# A nanobody at the surface of a minor tail protein

The target was a minor tail protein, possibly just one domain of it: MSTAMAPATVGSILTTVEDLDALPVGTIVLGDPEGTHSYEDNRQLALQKRSDGDSPAYWFPSWDTDIFNAIASDEAVERFHLGPFQVLWLPPAG

The starting binder was a 118-residue nanobody: QVQLVESGGGLVQAGGSLRLSCAASGSSGRFINMGWYRQAPGKQRDFLAVITDDGRTIYADSVKGRFTISRDNAKNTAYLQMNSLKVEDTAVYYCAAKLSVTDPNNYWGQGTQVTVSS

The site combined a target loop bearing Phe68, a helical stretch with Asp74, Glu75, Arg79 and Phe80, and an acidic loop at Glu40 and Asp41. The nanobody met it with its three binding loops, CDR1 to CDR3, and part of its framework. Numbering runs sequentially along each chain, without an antibody scheme.

All the structures and outcomes that follow were computed, and none was measured. Each candidate was made from the best design so far, the working design, and compared with it.

## The binding loops and their partners

The first candidate changed methionine 34 to phenylalanine and glycine 35 to serine, both barely in reach of the target's Phe68. The predicted interface was far less stable. No reliable binding pose emerged, so crowding here was only a possible explanation.

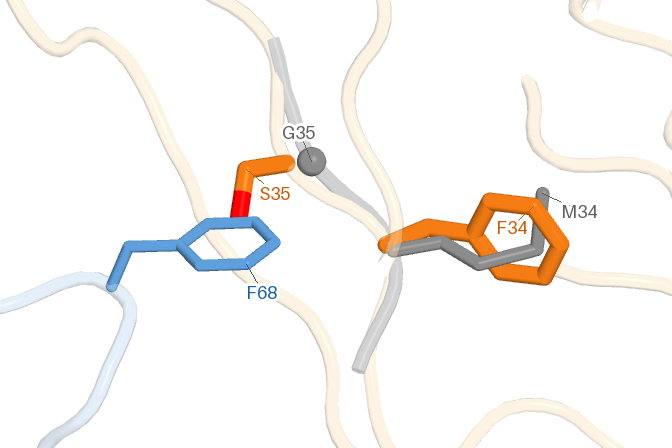
Methionine 34 to phenylalanine and glycine 35 to serine, laid onto the earlier pose near target Phe68, with old side chains gray, new ones orange and target residues blue. The close-ups each come from a single predicted structure, whose polar contacts are dashed; the text goes by what most predictions agree on, which may be fewer bonds.

Next came aspartate 53 to glutamine and arginine 56 to phenylalanine. Asp53 had formed a salt bridge with target Arg79, while Arg56 had bridged to Glu75, hydrogen-bonded to the Ala70 backbone and rested on Tyr58. Modelled engagement fell sharply, and the pose became uncertain. Losing either charge could have been responsible.

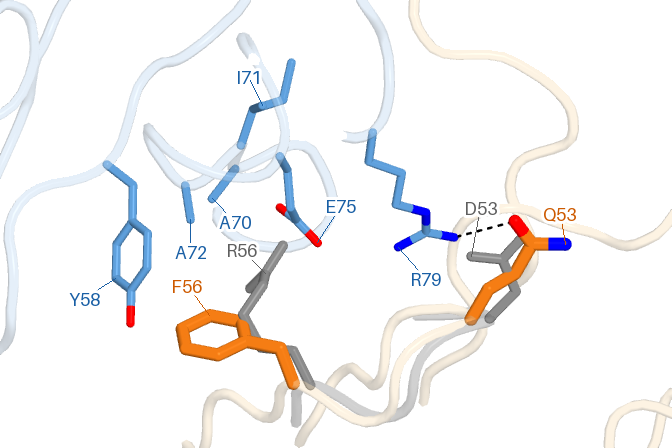
Aspartate 53 to glutamine and arginine 56 to phenylalanine, with target Tyr58, Ala70, Glu75 and Arg79.

Aspartate 53 to glutamine was then paired with isoleucine 58 to phenylalanine, at a residue lying against target Tyr58 and Ile67. The predicted hold was much looser, again without a dependable pose. Suspicion fell on the lost aspartate, though the bulkier ring may also have fitted poorly.

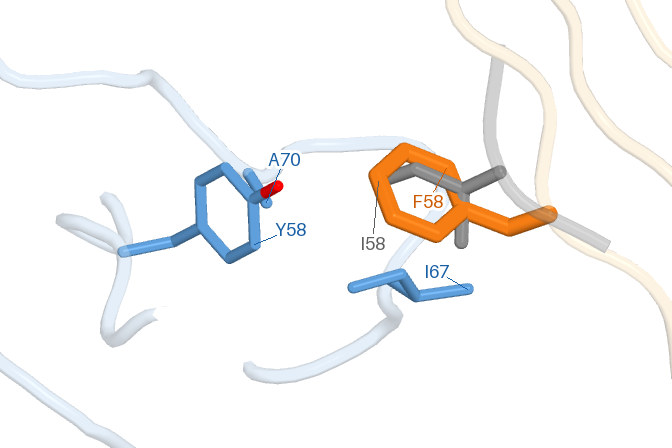
Isoleucine 58 to phenylalanine, with target Tyr58, Ile67 and Ala70.

In CDR3, a candidate changed threonine 102 to serine and proline 104 to phenylalanine. Thr102 had hydrogen-bonded to the backbone of target Glu40 and Asp41 and touched Leu45, while Pro104 lay on Trp63. Predicted affinity was about the same, so the working design stood. Serine retained only packing with Asp41 and phenylalanine still met Trp63, suggesting a tolerant edge.

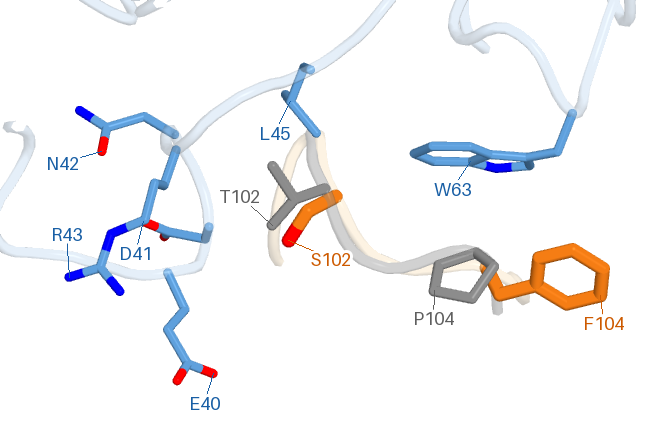
Threonine 102 to serine and proline 104 to phenylalanine, with target Glu40, Asp41, Leu45 and Trp63.

Asparagine 33 to arginine altered a residue that had touched target Phe68 and hydrogen-bonded to its backbone. Predicted binding was enhanced, and this became the working design. Arg33 still lay on Phe68 but took over the Ala70 and Glu75 contacts from the binder's Arg56, which turned to target Asp74. Pairing more of the helix's acids plausibly helped.

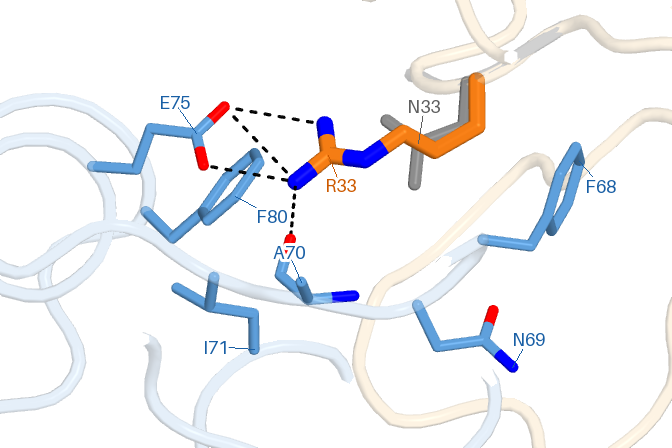
Asparagine 33 to arginine, with target Phe68, Ala70 and Glu75.

## The acidic helix and neighboring loops

Aspartate 54 to tyrosine came with asparagine 105 to aspartate. Asp54 had rested on target Arg79, near the like charge of Glu75, while Asn105 had no steady partner. The modelled interface was about as stable as before, and neither change was kept. Tyr54 hydrogen-bonded to Glu75, but the binder's Arg56 lost contact there, perhaps an even trade.

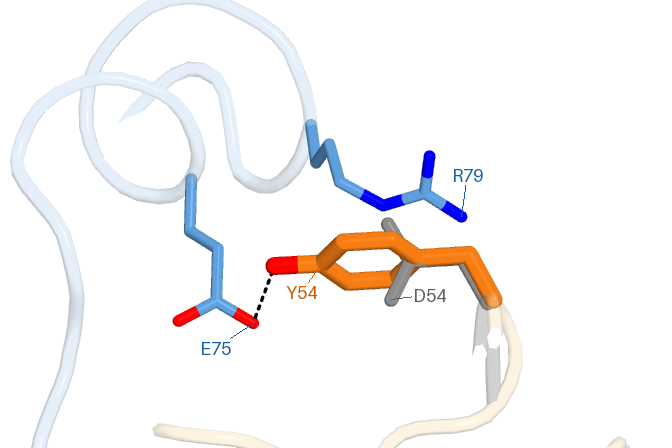
Aspartate 54 to tyrosine, with target Glu75 and Arg79.

Another candidate combined arginine 33 to alanine with aspartate 54 to tyrosine, at the residues facing target Phe68, Ala70, Glu75 and Arg79. Computed engagement dropped. Ala33 touched only Phe68, Tyr54 only Arg79, and the binder's Arg56 returned from Asp74 to Glu75. Since tyrosine had been tolerated earlier, losing the polar contacts at 33 seemed the likelier cause.

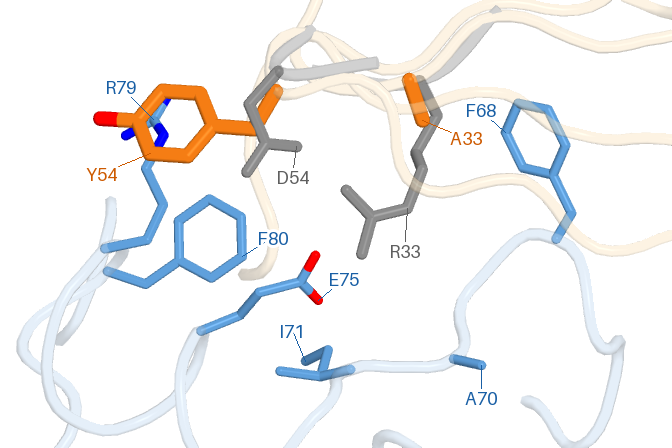
Arginine 33 to alanine and aspartate 54 to tyrosine, with target Phe68, Ala70, Glu75 and Arg79.

Aspartate 53 to lysine and valine 101 to serine altered the partner of target Arg79 and a contact with Ile71 and Phe80. The expected hold loosened greatly, and no pose could be trusted. Lysine may have repelled Arg79, and serine may have suited the hydrophobic patch poorly.

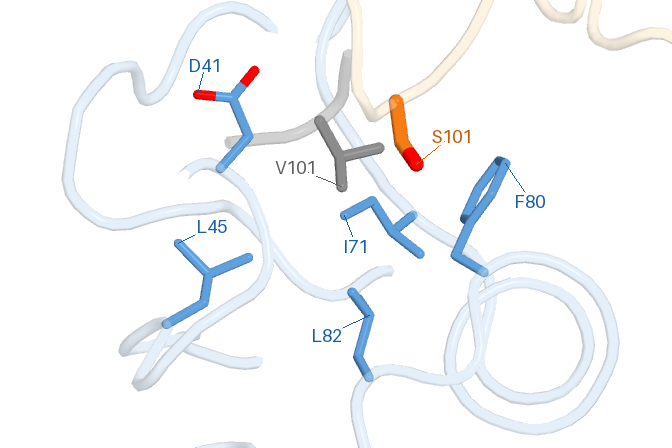
Valine 101 to serine, with target Leu45, Ile71 and Phe80.

Glycine 35 to valine and serine 100 to tyrosine enlarged residues that had only grazed target Phe68 and Asp41, respectively. Predicted affinity suffered. Both now packed against those partners, but the binder's Phe47 and Val50 lost Phe68, as though valine had nudged the ring from its seat.

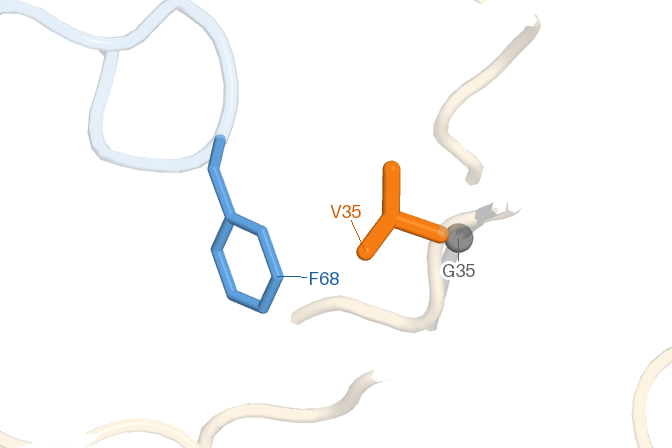
Glycine 35 to valine, with target Phe68.

Then came glycine 29 to arginine and aspartate 54 to arginine. Gly29 had no steady contact, and Asp54 still sat by target Glu75 and Arg79. Modelled binding improved, and both changes joined the working design. Arg29 found no regular partner, Arg54 lay on Arg79, and the binder's Arg33 gained a hydrogen bond to the Phe68 backbone. Added positive charge plausibly suited this acidic surface.

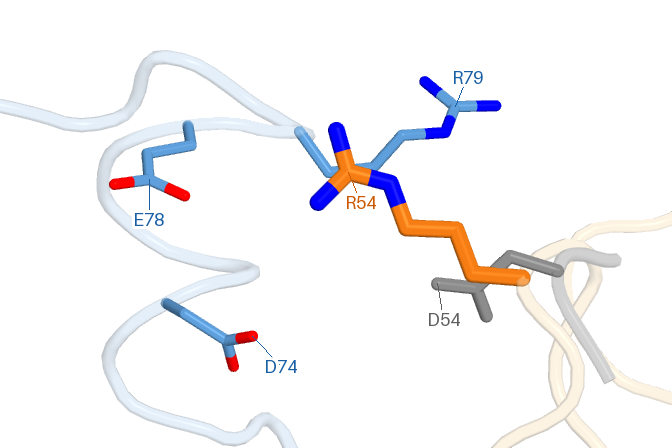
Aspartate 54 to arginine, with target Asp74, Glu78 and Arg79.

## Around Phe68 and along the rim

Glycine 35 to leucine was tried alone, at the position just brushing target Phe68. The predicted interface was much less stable. Leucine reached the ring, but the binder's Arg33 lost its grip on Phe68, and its Tyr37 lost a hydrogen bond to target Asp66. Glycine apparently left room that the ring needed.

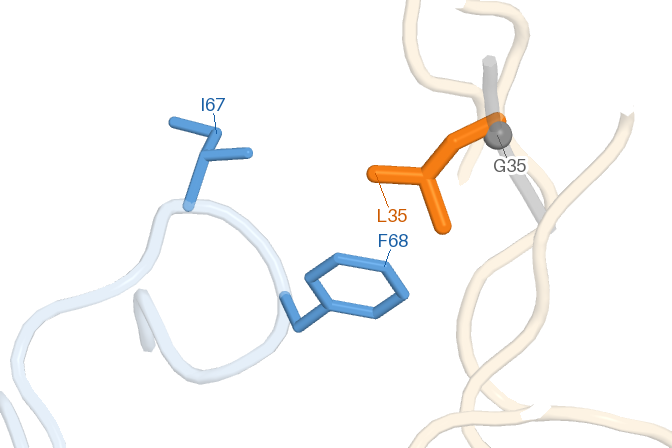
Glycine 35 to leucine, with target Ile67 and Phe68.

Threonine 52 to proline and aspartate 53 to tyrosine replaced a faint contact with target Glu75 and the bridge to Arg79. Computed engagement was greatly reduced, with no convincing pose. The missing charge was again a suspect, although proline might also have distorted CDR2.

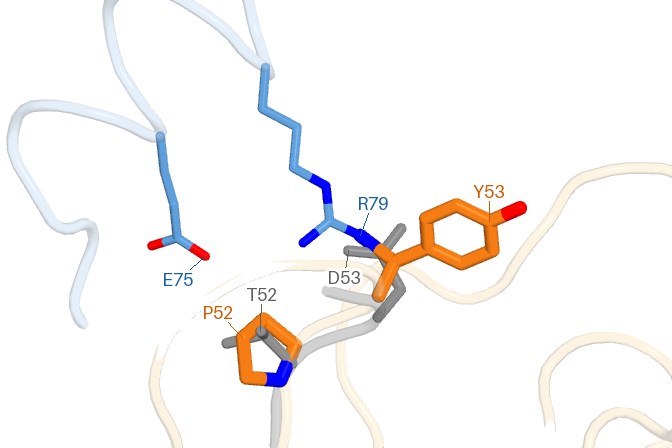
Threonine 52 to proline and aspartate 53 to tyrosine, with target Glu75 and Arg79.

Arginine 56 to isoleucine accompanied alanine 96 to tyrosine. Arg56 had touched target Ala72 and bridged to Asp74, while Ala96 sat against Phe68. The predicted hold was far looser, and the placement unreliable. A lost salt bridge, a crowded Phe68 or both could have explained it.

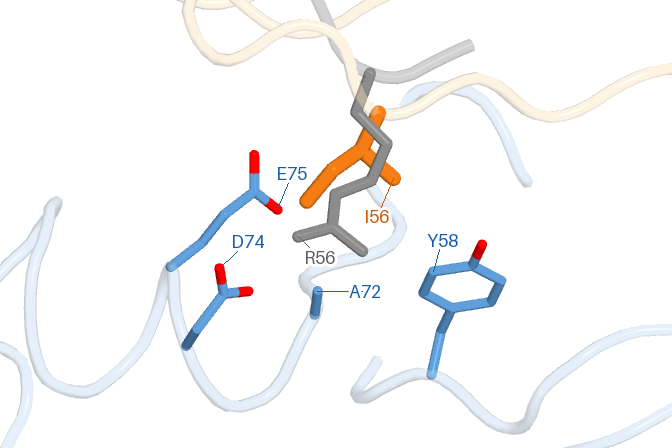
Arginine 56 to isoleucine, with target Tyr58, Ala72, Asp74 and Glu75.

A further candidate changed serine 100 to phenylalanine and asparagine 105 to aspartate. Ser100 had skimmed target Asp41, and Asn105 had no lasting contact. Predicted affinity rose, and both were carried forward. Phe100 settled on target Glu40, which also gained a salt bridge from the binder's Arg29, while Asp105 stayed unpaired. Better coverage of this loop was a plausible reason, though neither change was tested alone.

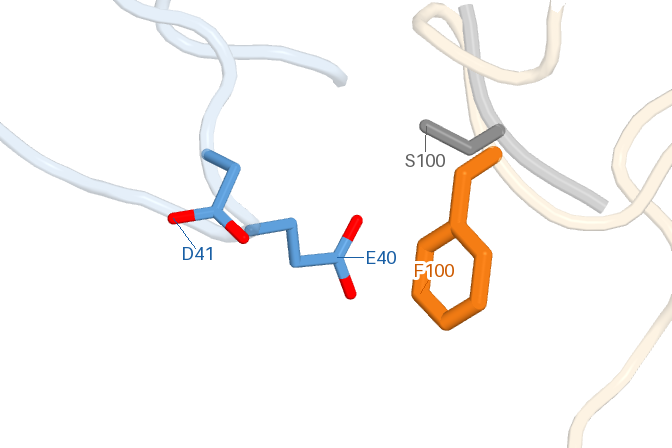
Serine 100 to phenylalanine, with target Glu40 and Asp41.

Valine 50 to leucine and aspartate 103 to threonine altered a contact with target Phe68 and a slight one with Trp63. Expected binding was reduced. Leu50 still met Phe68, and Thr103 had no steady partner. The binder's Phe47 lost Phe68 and its Arg29 lost Glu40, suggesting that extra bulk might have shifted the fit.

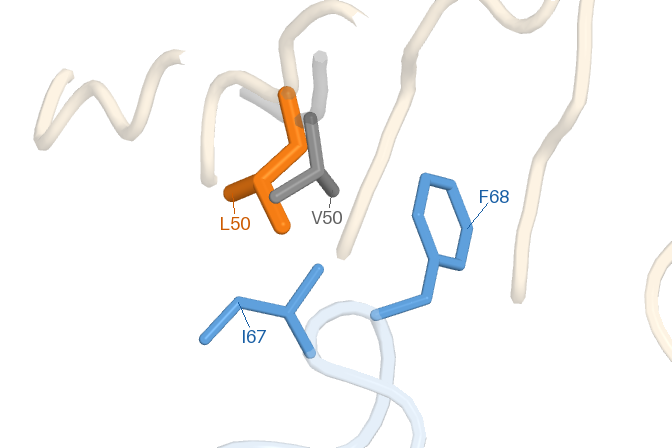
Valine 50 to leucine, with target Ile67 and Phe68.

Threonine 52 to tyrosine came with asparagine 106 to isoleucine, at residues grazing target Glu75 and lying on Phe68, respectively. The modelled interface was far less stable. Tyr52 hydrogen-bonded to the Ala70 backbone and packed against Glu75, and Ile106 kept Phe68. The binder's Arg29 and Phe100 both lost Glu40, although that hardly explained so large a drop.

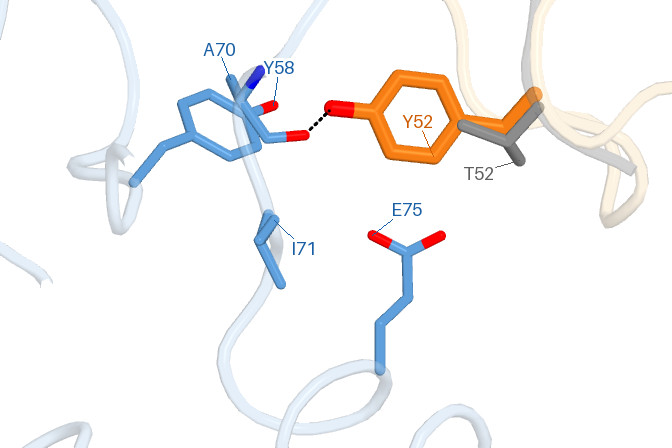
Threonine 52 to tyrosine, with target Tyr58, Ala70 and Glu75.

## The arginines facing the helix

Arginine 54 to tyrosine altered a residue that by now bridged to target Asp74 as well as resting on Arg79. Predicted engagement declined. Tyrosine kept Arg79 and hydrogen-bonded to Glu75, but the Asp74 bridge disappeared, as did the Glu40 contacts of the binder's Arg29 and Phe100. Positive charge seemed worth more here than a neutral hydrogen bond.

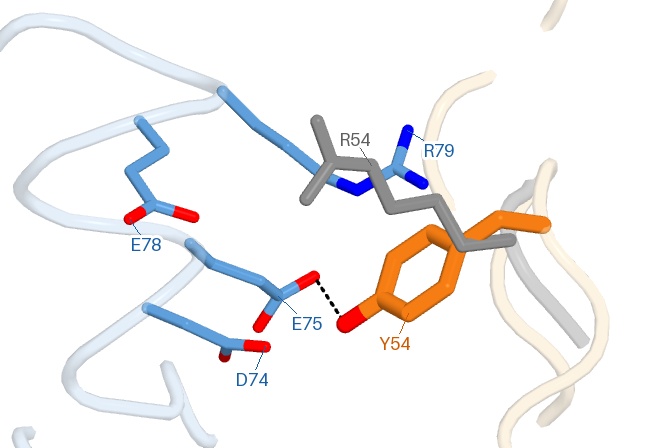
Arginine 54 to tyrosine, with target Asp74, Glu75 and Arg79.

Arginine 33 to asparagine restored the original residue where arginine had contacted target Phe68, Ala70 and Glu75. The predicted hold was about as it had been, so Arg33 stayed. Asparagine kept the packing and backbone bond at Phe68, while the binder's Thr52 picked up Glu75. Arginine's earlier advantage apparently depended on its surroundings, perhaps fading once Arg54 supplied charge nearby.

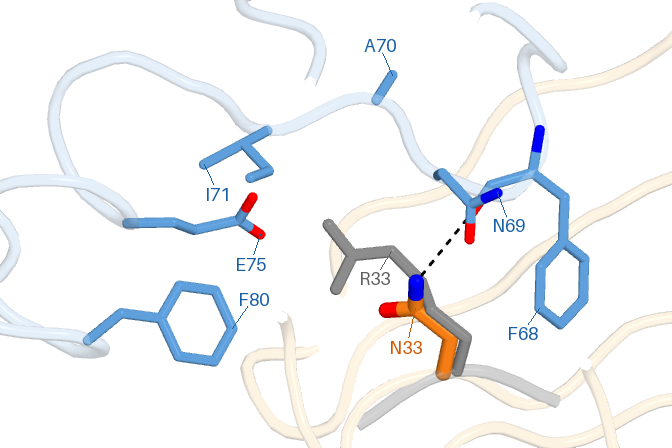
Arginine 33 to asparagine, with target Phe68, Ala70 and Glu75.

## The whole interface

The best design carried Arg29, Arg33, Arg54, Phe100 and Asp105, and was predicted to bind far better than the start, in a confidently modelled pose.

Its sequence was: QVQLVESGGGLVQAGGSLRLSCAASGSSRRFIRMGWYRQAPGKQRDFLAVITDRGRTIYADSVKGRFTISRDNAKNTAYLQMNSLKVEDTAVYYCAAKLFVTDPDNYWGQGTQVTVSS

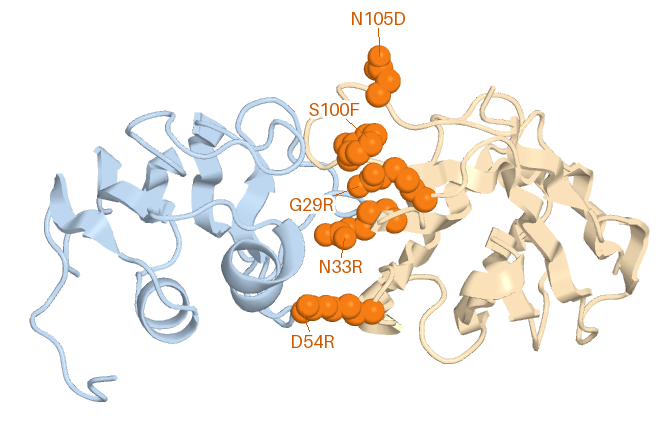
The final complex, with the target pale blue, the binder pale orange and side chains differing from the start as orange spheres.

The predictions favored a snug seat for target Phe68, lined by the binder's Tyr37, Phe47, Val50, Ala96 and Asn106, with glycine at 35 leaving room. Position 33 did well with arginine or, in the later design, asparagine, both able to hydrogen-bond to the target backbone. The binder's Ile32 and Val101 supplied hydrophobic cover for target Phe80, and its Ile58 did so for Tyr58 and Ile67.

Around that center, the predictions favored matched charges: binder arginines at 54 and 56 for target Asp74, aspartate at 53 for Arg79, and Arg29 with the aromatic Phe100 for Glu40. They disfavored added bulk around Phe68, most clearly at binder position 35. Every candidate that replaced the binder's Thr52, Asp53 or Arg56 also fared far worse in prediction, although each carried a second change.